The target is a CMP/dCMP-type deaminase domain-containing protein from the Parcubacteria group.

Target sequence: MKTKDISHTPPYVPIGRNILYVPPTNKYIVEAKEHAKKYSLDKEMPNTSVIVKDGKIIGRGANGSTYHDTHECERVKRNIPTGQGYELCEGCHPKNHGESRAIKNAKDAGHNPKGADLYMWGHWWCCKPCWEAMISAGIKNVYLLENSEILFNKKDPDNIIGNN

Starting minibinder sequence: SEEYMAILYAKAEEMRAALQAGDFDEYFDSFDDIMEAYMEFYEELKAAGASEEELEEFMYWYMDLMEQASN

This is the structural model for those sequences.
């Protein structure tokens, strides 16, 4: 049951885009980690995206919602594969994802995210609707914590999910 | 039903247009609107006596529609 058969390939990356990586000492990843621990409503898989423009944080977004506190997840109920079917469940809606919230929060605060970079701690890939939101907002680079495909991958036995 | 599918298709085209225009707020508002319409139509089909197989086919058709609208 070693990691040899476990996929570390993101389920989706748009043509012409890639995921970049930063070390755990990167100040924006540290900010994202601390924000996720404090504000995420997803106690199993907390994550935060932080948007940076001209050396300043212009928005933060933590994932999660209270919907699943009182409602069964339609994707889980129907055994929908990871990365699919967000349109079936209000709790799984991409508006509840850290990337989308960071963009919305930056714009609500009067900032323009065009040309900014996004840093995400706590997850190892971005869903298609969030990629579309980031592209539409003009996000330039997407950075994740190095080794996120191991650390935040539920299927990887070396993950740190639940131990952070 | 054919009417429900036509309505959902039209809403999905609005969502695609919002994406192409770079209108992030409209894109997610459209996503919400489609999801609400789908859920209503699903329950109406169920109340009208649609079989579990017919409901599942409608669900997968809807998932495919949403996937195509993001391309």
């Amino acid at each position: 049951m070693k990691t040899k058969d476990i996929s570390h390939t993101p389920p989706y990356v748009p043509i012409g885009r890639n995921i970049l990586y930063v070390p755990p000492t990167n100040k924006y990843i540290v900010e994202a980690k601390e924000h996720a621990k404090k504000y995420s409503l997803d106690k199993e898989m907390p994550n935060t995206s932080v948007i940076v423009k001209d050396g300043k944080i212009i928005g933060r977004g933590a994932n999660g919602s209270t919907y699943h506190d009182t409602h069964e997840c339609e994707r889980v109920k129907r055994n929908i594969p990871t990365g699919q079917g967000y349109e079936l469940c209000e709790g799984c809606h991409p508006k509840n994802h850290g990337e989308s919230r960071a963009i919305k929060n930056a714009k609500d605060a009067g900032h323009n995210p065009k040309g900014a970079d996004l840093y995400m701690w706590g997850h190892w890939w971005c869903c298609k609707p969030c990629w579309e939101a980031m592209i539409s907002a003009g996000i330039k680079n997407v950075y994740l914590l190095e080794n996120s495909e191991i650390l935040f991958n539920k299927k990887d036995p070396d993950n740190i999910i639940g131990n952070n | 039903s054919e009417e429900y599918m036509a309505i959902l298709y039209a809403k999905a085209e609005e969502m695609r247009a919002a994406l192409q225009a770079g209108d992030f707020d409209e894109y997610f508002d459209s996503f919400d609107d489609i999801m609400e319409a789908y859920m209503e139509f699903y329950e109406e089909l169920k109340a009208a006596g649609a079989s579990e197989e017919e409901l599942e086919e409608f669900m997968y058709w809807y998932m495919d529609l949403m996937e195509q609208a993001s391309n």

All structures and binding effects described here come from computation, and none has been measured.

## Variant 1

What happens when the binder takes two replacements, tyrosine 27 to leucine in helix 2 and serine 70 to tyrosine in helix 3? Tyr27 rests against the target's Glu132, and Ser70 against its Lys128.

Prediction: The variant binds worse than the parent sequence, the best design so far, and is dropped. The model finds no reliable pose, and either replacement could be responsible.

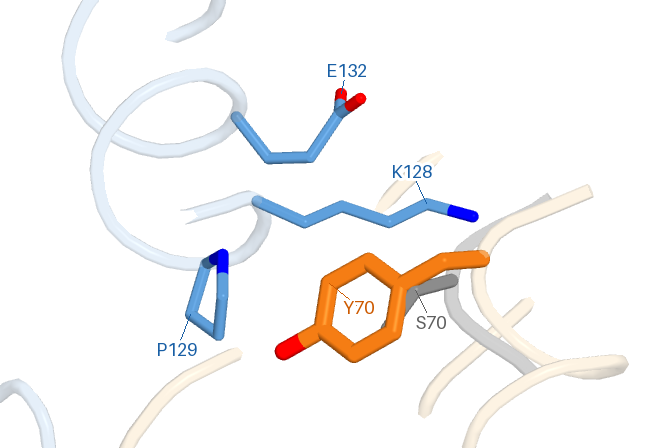
Serine 70 to tyrosine near the target's Lys128, Pro129 and Glu132, with the old side chain gray, the new one orange and target residues blue. These views use one predicted model apiece and draw its polar contacts as dashes; the text counts only contacts that most of the models share.

## Variant 2

The binder's Met59, in helix 3, lies against the target's Arg78 and Leu88. What does methionine 59 to phenylalanine do?

Prediction: It underperforms in silico and is set aside, with its placement on the target uncertain. A rigid ring may fit poorly where a flexible chain can bend around its neighbours.

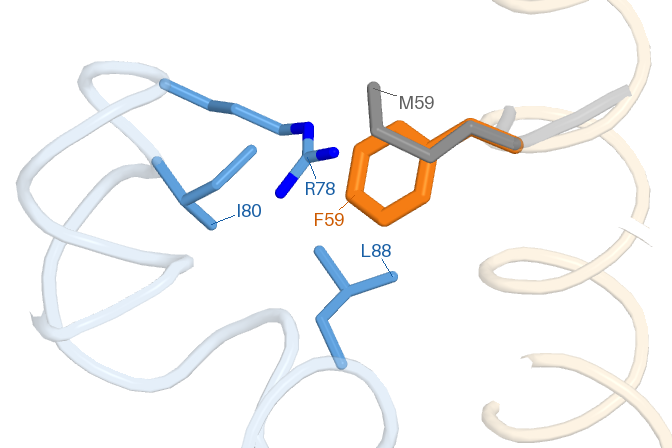
Methionine 59 to phenylalanine, overlaid on the parent's pose, with the target's Arg78, Ile80 and Leu88.

## Variant 3

How does the binder respond to serine 70 to methionine, where the small serine touches only the target's Lys128?

Prediction: A large gain makes this the new parent sequence. Met70 covers the target's Lys128, Pro129 and Glu132, probably because a longer nonpolar chain reaches the proline ring and the carbon stems of the charged residues. Elsewhere, the binder's Phe24 meets the target's Ala137, Asp25 forms a salt bridge with its Lys107, and Tyr27 hydrogen-bonds to the backbone of its Pro129.

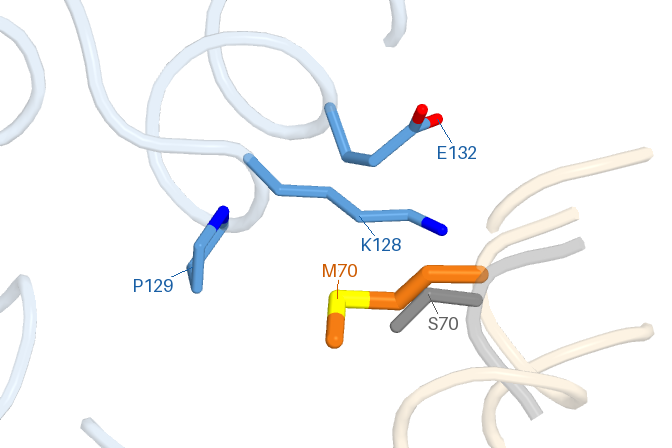
Serine 70 to methionine beside the target's Lys128, Pro129 and Glu132.

## Variant 4

Asp23, in the binder's loop between helices 1 and 2, only grazes the target's Ser136. What follows from aspartate 23 to serine?

Prediction: The variant is expected to bind far worse, has no dependable pose, and is discarded. So faint a contact does not explain the loss; the aspartate may help stabilize the start of helix 2.

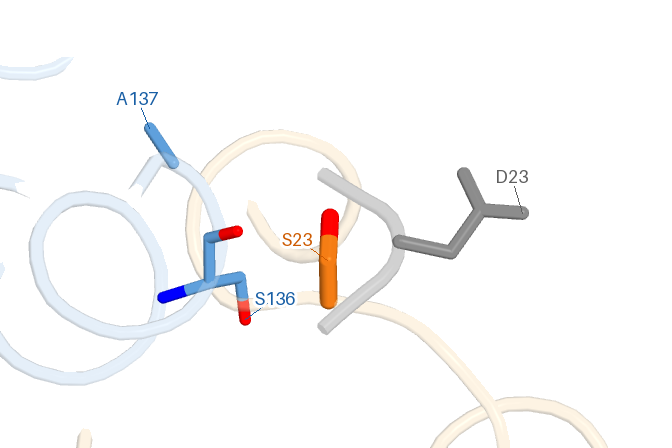
Aspartate 23 to serine, overlaid on the parent's pose, with the target's Ser136 and Ala137.

## Variant 5

What about leucine 19 to tyrosine in the binder's helix 1, where the leucine leans on the target's Glu132?

Prediction: It falls far behind in silico, so leucine stays. Tyr19 still touches Glu132, and the binder's Gly22 backbone gains a hydrogen bond to the target's Ser136. However, the binder's Phe24 shifts toward Glu132 and leaves the target's Ile103, Lys107 and Ala137. The bulkier ring seems to unseat this end of the interface.

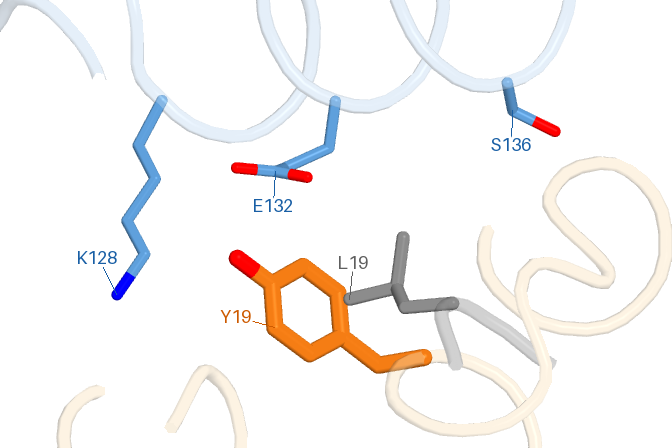
Leucine 19 to tyrosine with the target's Lys128, Glu132 and Ser136.

## Variant 6

The binder's Met35, in helix 2, contacts the target's Glu87, Cys89 and His93, while Met70 covers its Lys128, Pro129 and Glu132. How does methionine 35 to glycine fare together with methionine 70 to valine?

Prediction: The pair brings a large loss and is rejected. Gly35 only brushes the target's Glu87 and Leu88, and Val70 misses its Pro129. The binder's Asp25 salt bridge and Tyr27 hydrogen bond also vanish. Both replacements remove nonpolar surface, and glycine tends to loosen helices, so both may contribute.

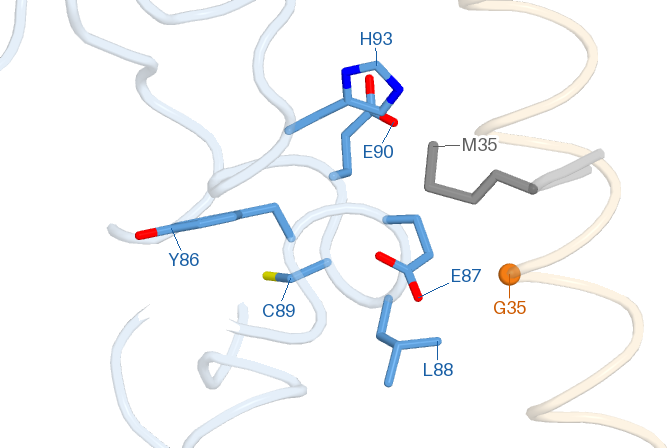
Methionine 35 to glycine with the target's Tyr86, Glu87, Leu88, Cys89, Glu90 and His93.

## Variant 7

In helix 3, the binder's Glu67 holds the target's Lys128 through a salt bridge and a backbone hydrogen bond. What is the effect of glutamate 67 to isoleucine?

Prediction: Modelled binding is about the same, and the parent sequence is retained. Ile67 hardly reaches Lys128, which instead hydrogen-bonds to the backbone of the binder's Met70. That bond may compensate, or the salt bridge may add little because water competes for both charges.

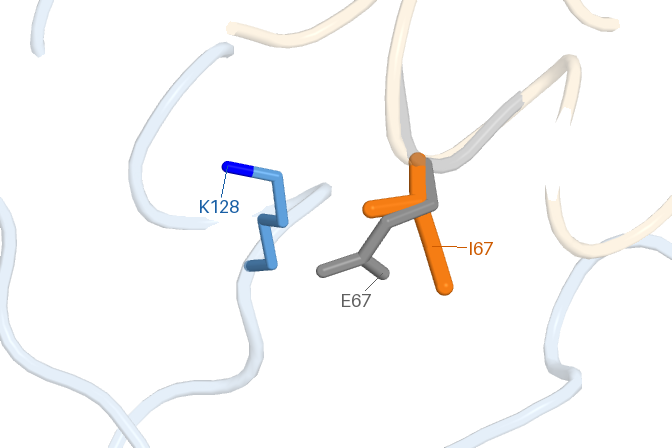
Glutamate 67 to isoleucine beside the target's Lys128.

## Variant 8

What comes of phenylalanine 31 to tryptophan with isoleucine 34 to alanine, both in the binder's helix 2? Phe31 sits against the target's Glu87, His93, Pro94 and Pro129, whereas Ile34 has no lasting target contact.

Prediction: This combination is predicted to bind much worse and is abandoned. No trustworthy pose emerges. Ile34 may support the binder's own fold, but the pair cannot show which replacement is costly.

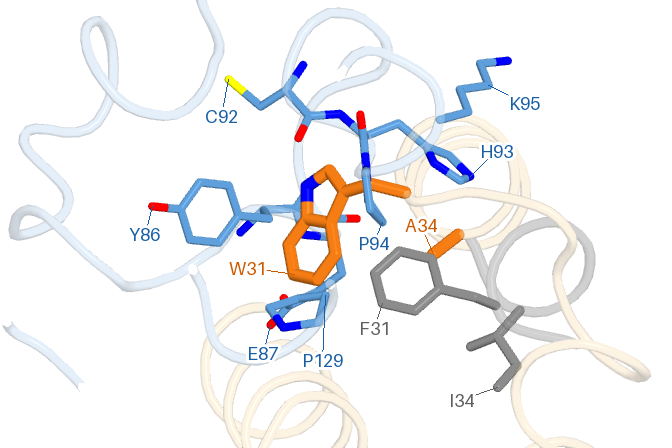
Phenylalanine 31 to tryptophan and isoleucine 34 to alanine, overlaid on the parent's pose, with the target's Tyr86, Glu87, Cys92, His93, Pro94, Lys95 and Pro129.

## Variant 9

Suppose the binder takes glycine 22 to phenylalanine and phenylalanine 31 to alanine: what then? Gly22, in the loop, skims the target's Ser136, and Phe31 contacts its Glu87, His93, Pro94 and Pro129.

Prediction: A large loss, with no settled pose, leaves the parent sequence in place. Alanine probably leaves a gap where the ring sat, and the loop may need backbone angles that come easily only to glycine.

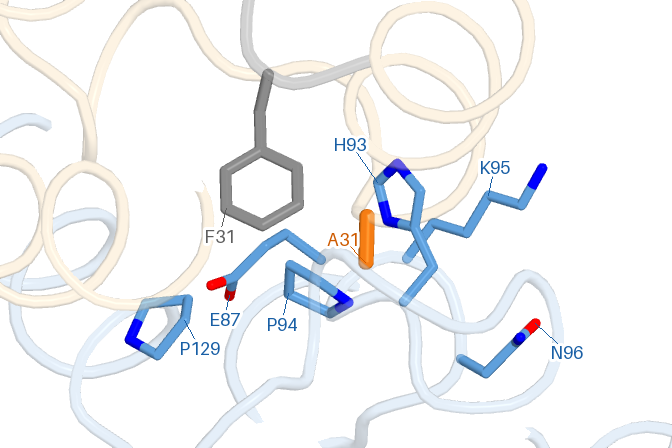
Phenylalanine 31 to alanine, overlaid on the parent's pose, with the target's Glu87, His93, Pro94, Lys95, Asn96 and Pro129.

## Variant 10

The binder's Phe24, in helix 2, nestles among the target's Ile103, Lys107, Ala133, Ser136 and Ala137, and Met35 meets its Glu87, Cys89 and His93. What do phenylalanine 24 to histidine and methionine 35 to arginine do?

Prediction: The variant underperforms in silico and is not kept. His24 hydrogen-bonds to the target's Lys107, Ser136 and Ala133 backbone. Arg35 forms a salt bridge with the target's Glu90 but leaves its His93, and the binder's Asp25 switches from the target's Lys107 to Lys104. The new polar bonds may not repay the cost of stripping water from these side chains.

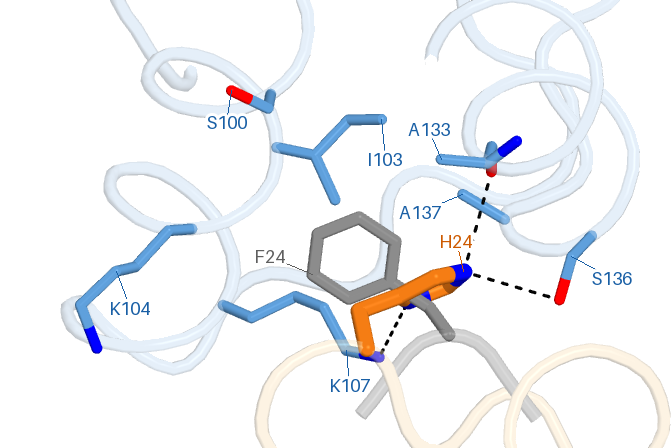
Phenylalanine 24 to histidine with the target's Ser100, Ile103, Lys104, Lys107, Ala133, Ser136 and Ala137.

## Variant 11

How do leucine 19 to arginine and glycine 22 to glutamine affect the binder? The old residues touch the target's Glu132 and, faintly, its Ser136, respectively.

Prediction: Computed binding is far worse, and neither replacement is carried forward. Arginine could in principle pair with Glu132, but no credible pose appears. Losing the leucine's packing or the glycine's flexibility could account for this.

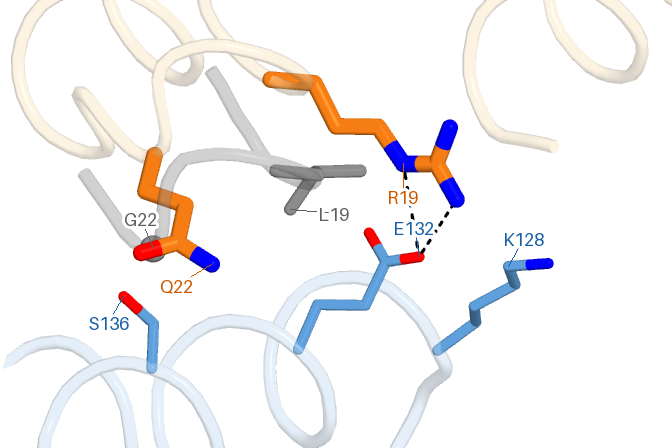
Leucine 19 to arginine and glycine 22 to glutamine with the target's Lys128, Glu132 and Ser136.

## Variant 12

The binder's Phe28, in helix 2, lies across the target's His93, Pro94, Lys95 and Ser100, and Met70 across its Lys128, Pro129 and Glu132. What results from phenylalanine 28 to tyrosine plus methionine 70 to phenylalanine?

Prediction: The variant is roughly level in silico, so the parent sequence stands. Phe70 keeps the methionine's partners, Tyr28 now rests on the target's Lys95 and Lys104, and the binder's Asn71 loses its hydrogen bond to the target's Lys128. Both positions may tolerate these rings, though opposing effects could cancel.

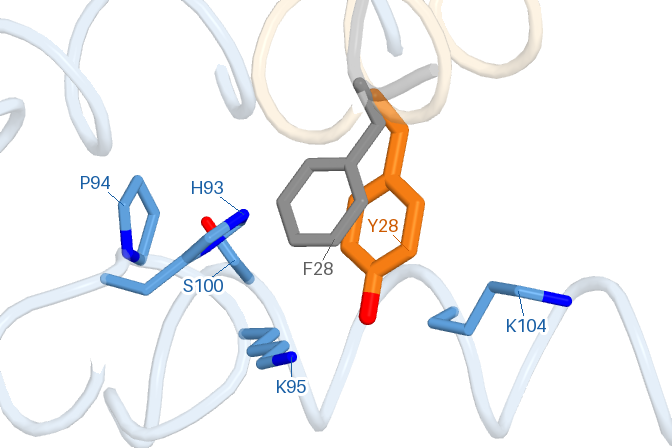
Phenylalanine 28 to tyrosine with the target's His93, Pro94, Lys95, Ser100 and Lys104.

## Variant 13

What if the binder receives leucine 19 to histidine and methionine 66 to lysine? Leu19 contacts the target's Glu132, and Met66, in helix 3, its Glu87.

Prediction: The variant is predicted to bind much worse and is dropped, with no well-defined pose. Although both partners are acidic, these sites may depend more on nonpolar packing than on charge pairing.

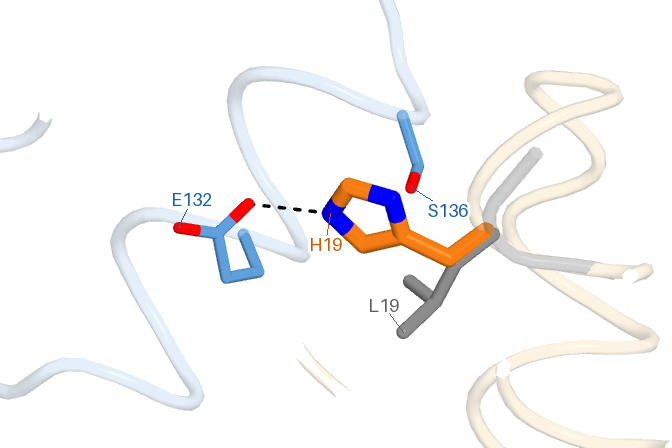
Leucine 19 to histidine near the target's Glu132 and Ser136.

## Variant 14

The binder's Tyr27 hydrogen-bonds to the target's Pro129 backbone and touches its Glu132 and Ala133, while Met35 meets its Glu87, Cys89 and His93. Where do tyrosine 27 to phenylalanine and methionine 35 to tyrosine lead?

Prediction: They give a predicted loss, and the parent sequence remains. Phe27 touches the target's Pro129 and Ala133 but lacks the hydroxyl for the hydrogen bond. Tyr35 gains the target's Leu88 and a bond to its Glu90 backbone, yet both Tyr35 and the binder's Phe28 are out of contact with its His93. Either the missing hydroxyl or this shift could be the cause.

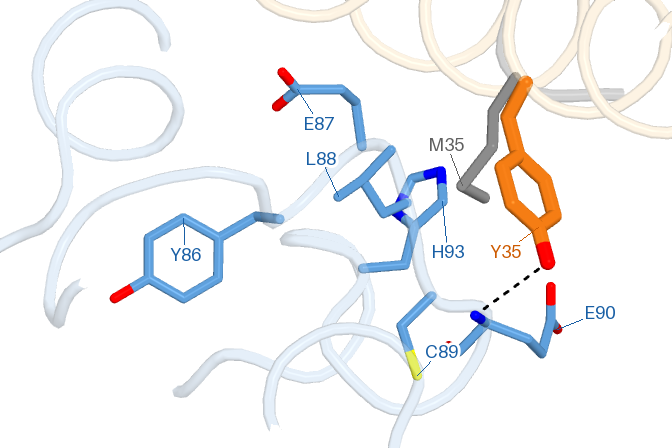
Methionine 35 to tyrosine with the target's Tyr86, Glu87, Leu88, Cys89, Glu90 and His93.

## Variant 15

How does the binder fare with phenylalanine 28 to isoleucine and phenylalanine 31 to tryptophan? Phe28 covers the target's His93, Pro94, Lys95 and Ser100, and Phe31 its Glu87, His93, Pro94 and Pro129.

Prediction: The variant outperforms the parent sequence in silico and replaces it. Trp31 keeps those partners and adds the target's Tyr86, while Ile28 makes only glancing contacts and the binder's Phe24 reaches the target's Ser100. The smaller residue at 28 may make room for tryptophan. Variant 8 also had Trp31, but with Phe28 and Ala34, so the credit belongs to the pair.

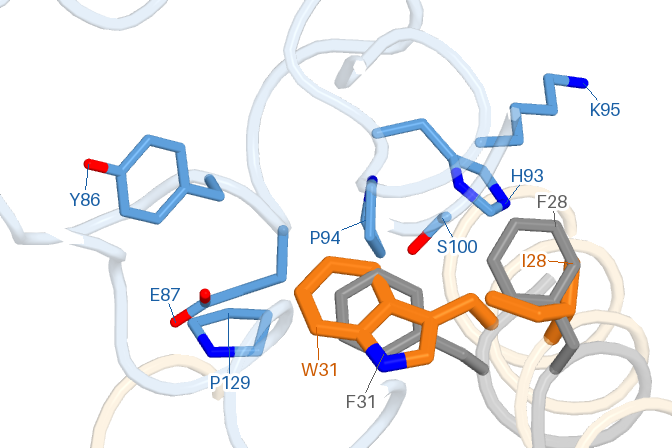
Phenylalanine 31 to tryptophan and phenylalanine 28 to isoleucine with the target's Tyr86, Glu87, His93, Pro94, Lys95, Ser100 and Pro129.

## Variant 16

What follows from tyrosine 27 to leucine with methionine 66 to tryptophan? The binder's Tyr27 engages the target's Pro129 backbone, Glu132 and Ala133, and Met66 touches its Glu87.

Prediction: A large computed loss rules the pair out. Leu27 retains only Ala133. Trp66 reaches the target's Glu87 and Pro129, while the binder's Trp31 moves from the target's Tyr86 and Glu87 toward its Lys95 and Ala133. The tryptophans may crowd each other, compounding the lost hydrogen bond.

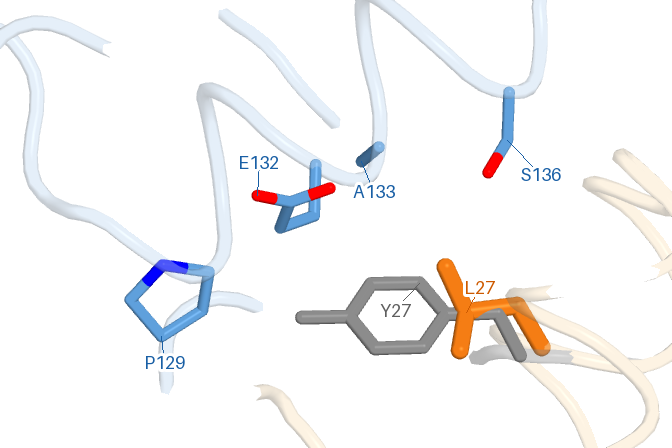
Tyrosine 27 to leucine with the target's Pro129, Glu132, Ala133 and Ser136.

## Variant 17

The binder's Leu19 and Tyr27 both lean on the target's Glu132, and Tyr27 also engages its Pro129 and Ala133. What do leucine 19 to glutamine and tyrosine 27 to glutamate produce?

Prediction: The variant is expected to bind far worse, cannot be placed with certainty, and is discarded. Both replacements give up nonpolar surface, and the new glutamate may repel Glu132.

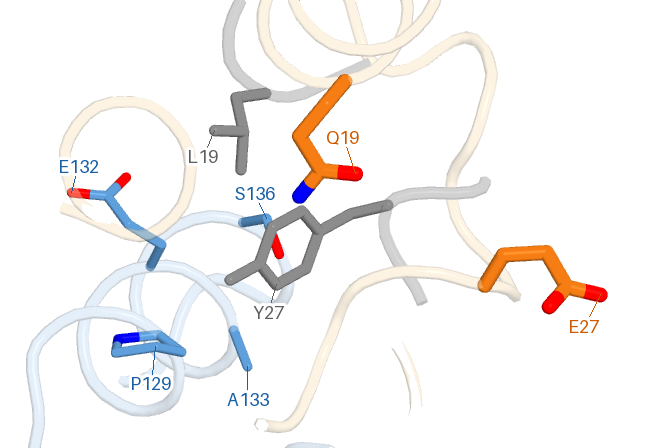
Tyrosine 27 to glutamate and leucine 19 to glutamine, overlaid on the parent's pose, with the target's Pro129, Glu132, Ala133 and Ser136.

## What this target wants

Variant 15 is the best design overall, carrying Ile28, Trp31 and Met70. It is predicted to bind far better than the starting design, and its interface is modelled with confidence.

Final sequence: SEEYMAILYAKAEEMRAALQAGDFDEYIDSWDDIMEAYMEFYEELKAAGASEEELEEFMYWYMDLMEQAMN

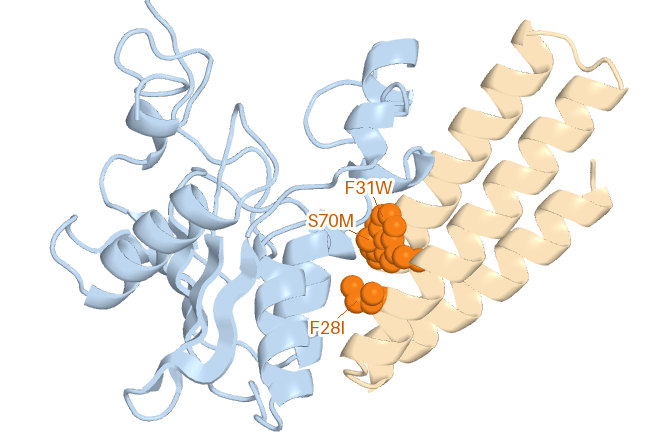
The whole final complex, with the target pale blue, the binder pale orange and the side chains that differ from the start as orange spheres.

The predictions favor broad nonpolar packing from the binder's helices 2 and 3. The clearest lesson is a long nonpolar side chain at binder position 70, covering the target's Lys128, Pro129 and Glu132. Position 31 suits a large aromatic against the target's Tyr86, Glu87, His93 and Pro94, with tryptophan favored alongside Ile28. The binder's Phe24 fills the patch around the target's Ile103 and Ala133, and Tyr27 supplies both a ring and a hydrogen bond to the target's Pro129 backbone. Methionines at binder positions 35, 59 and 66 fit around the target's Glu87 and Leu88.

The predictions also favor keeping the binder's Leu19, Asp23 and Met59, where single replacements cost predicted affinity, whereas the Glu67 salt bridge appears dispensable. Evidence from paired replacements is less certain, but it argues against disturbing the binder's Gly22 or Ile34, shrinking the main packing residues, or trading them for polar ones merely because a charged target residue lies nearby.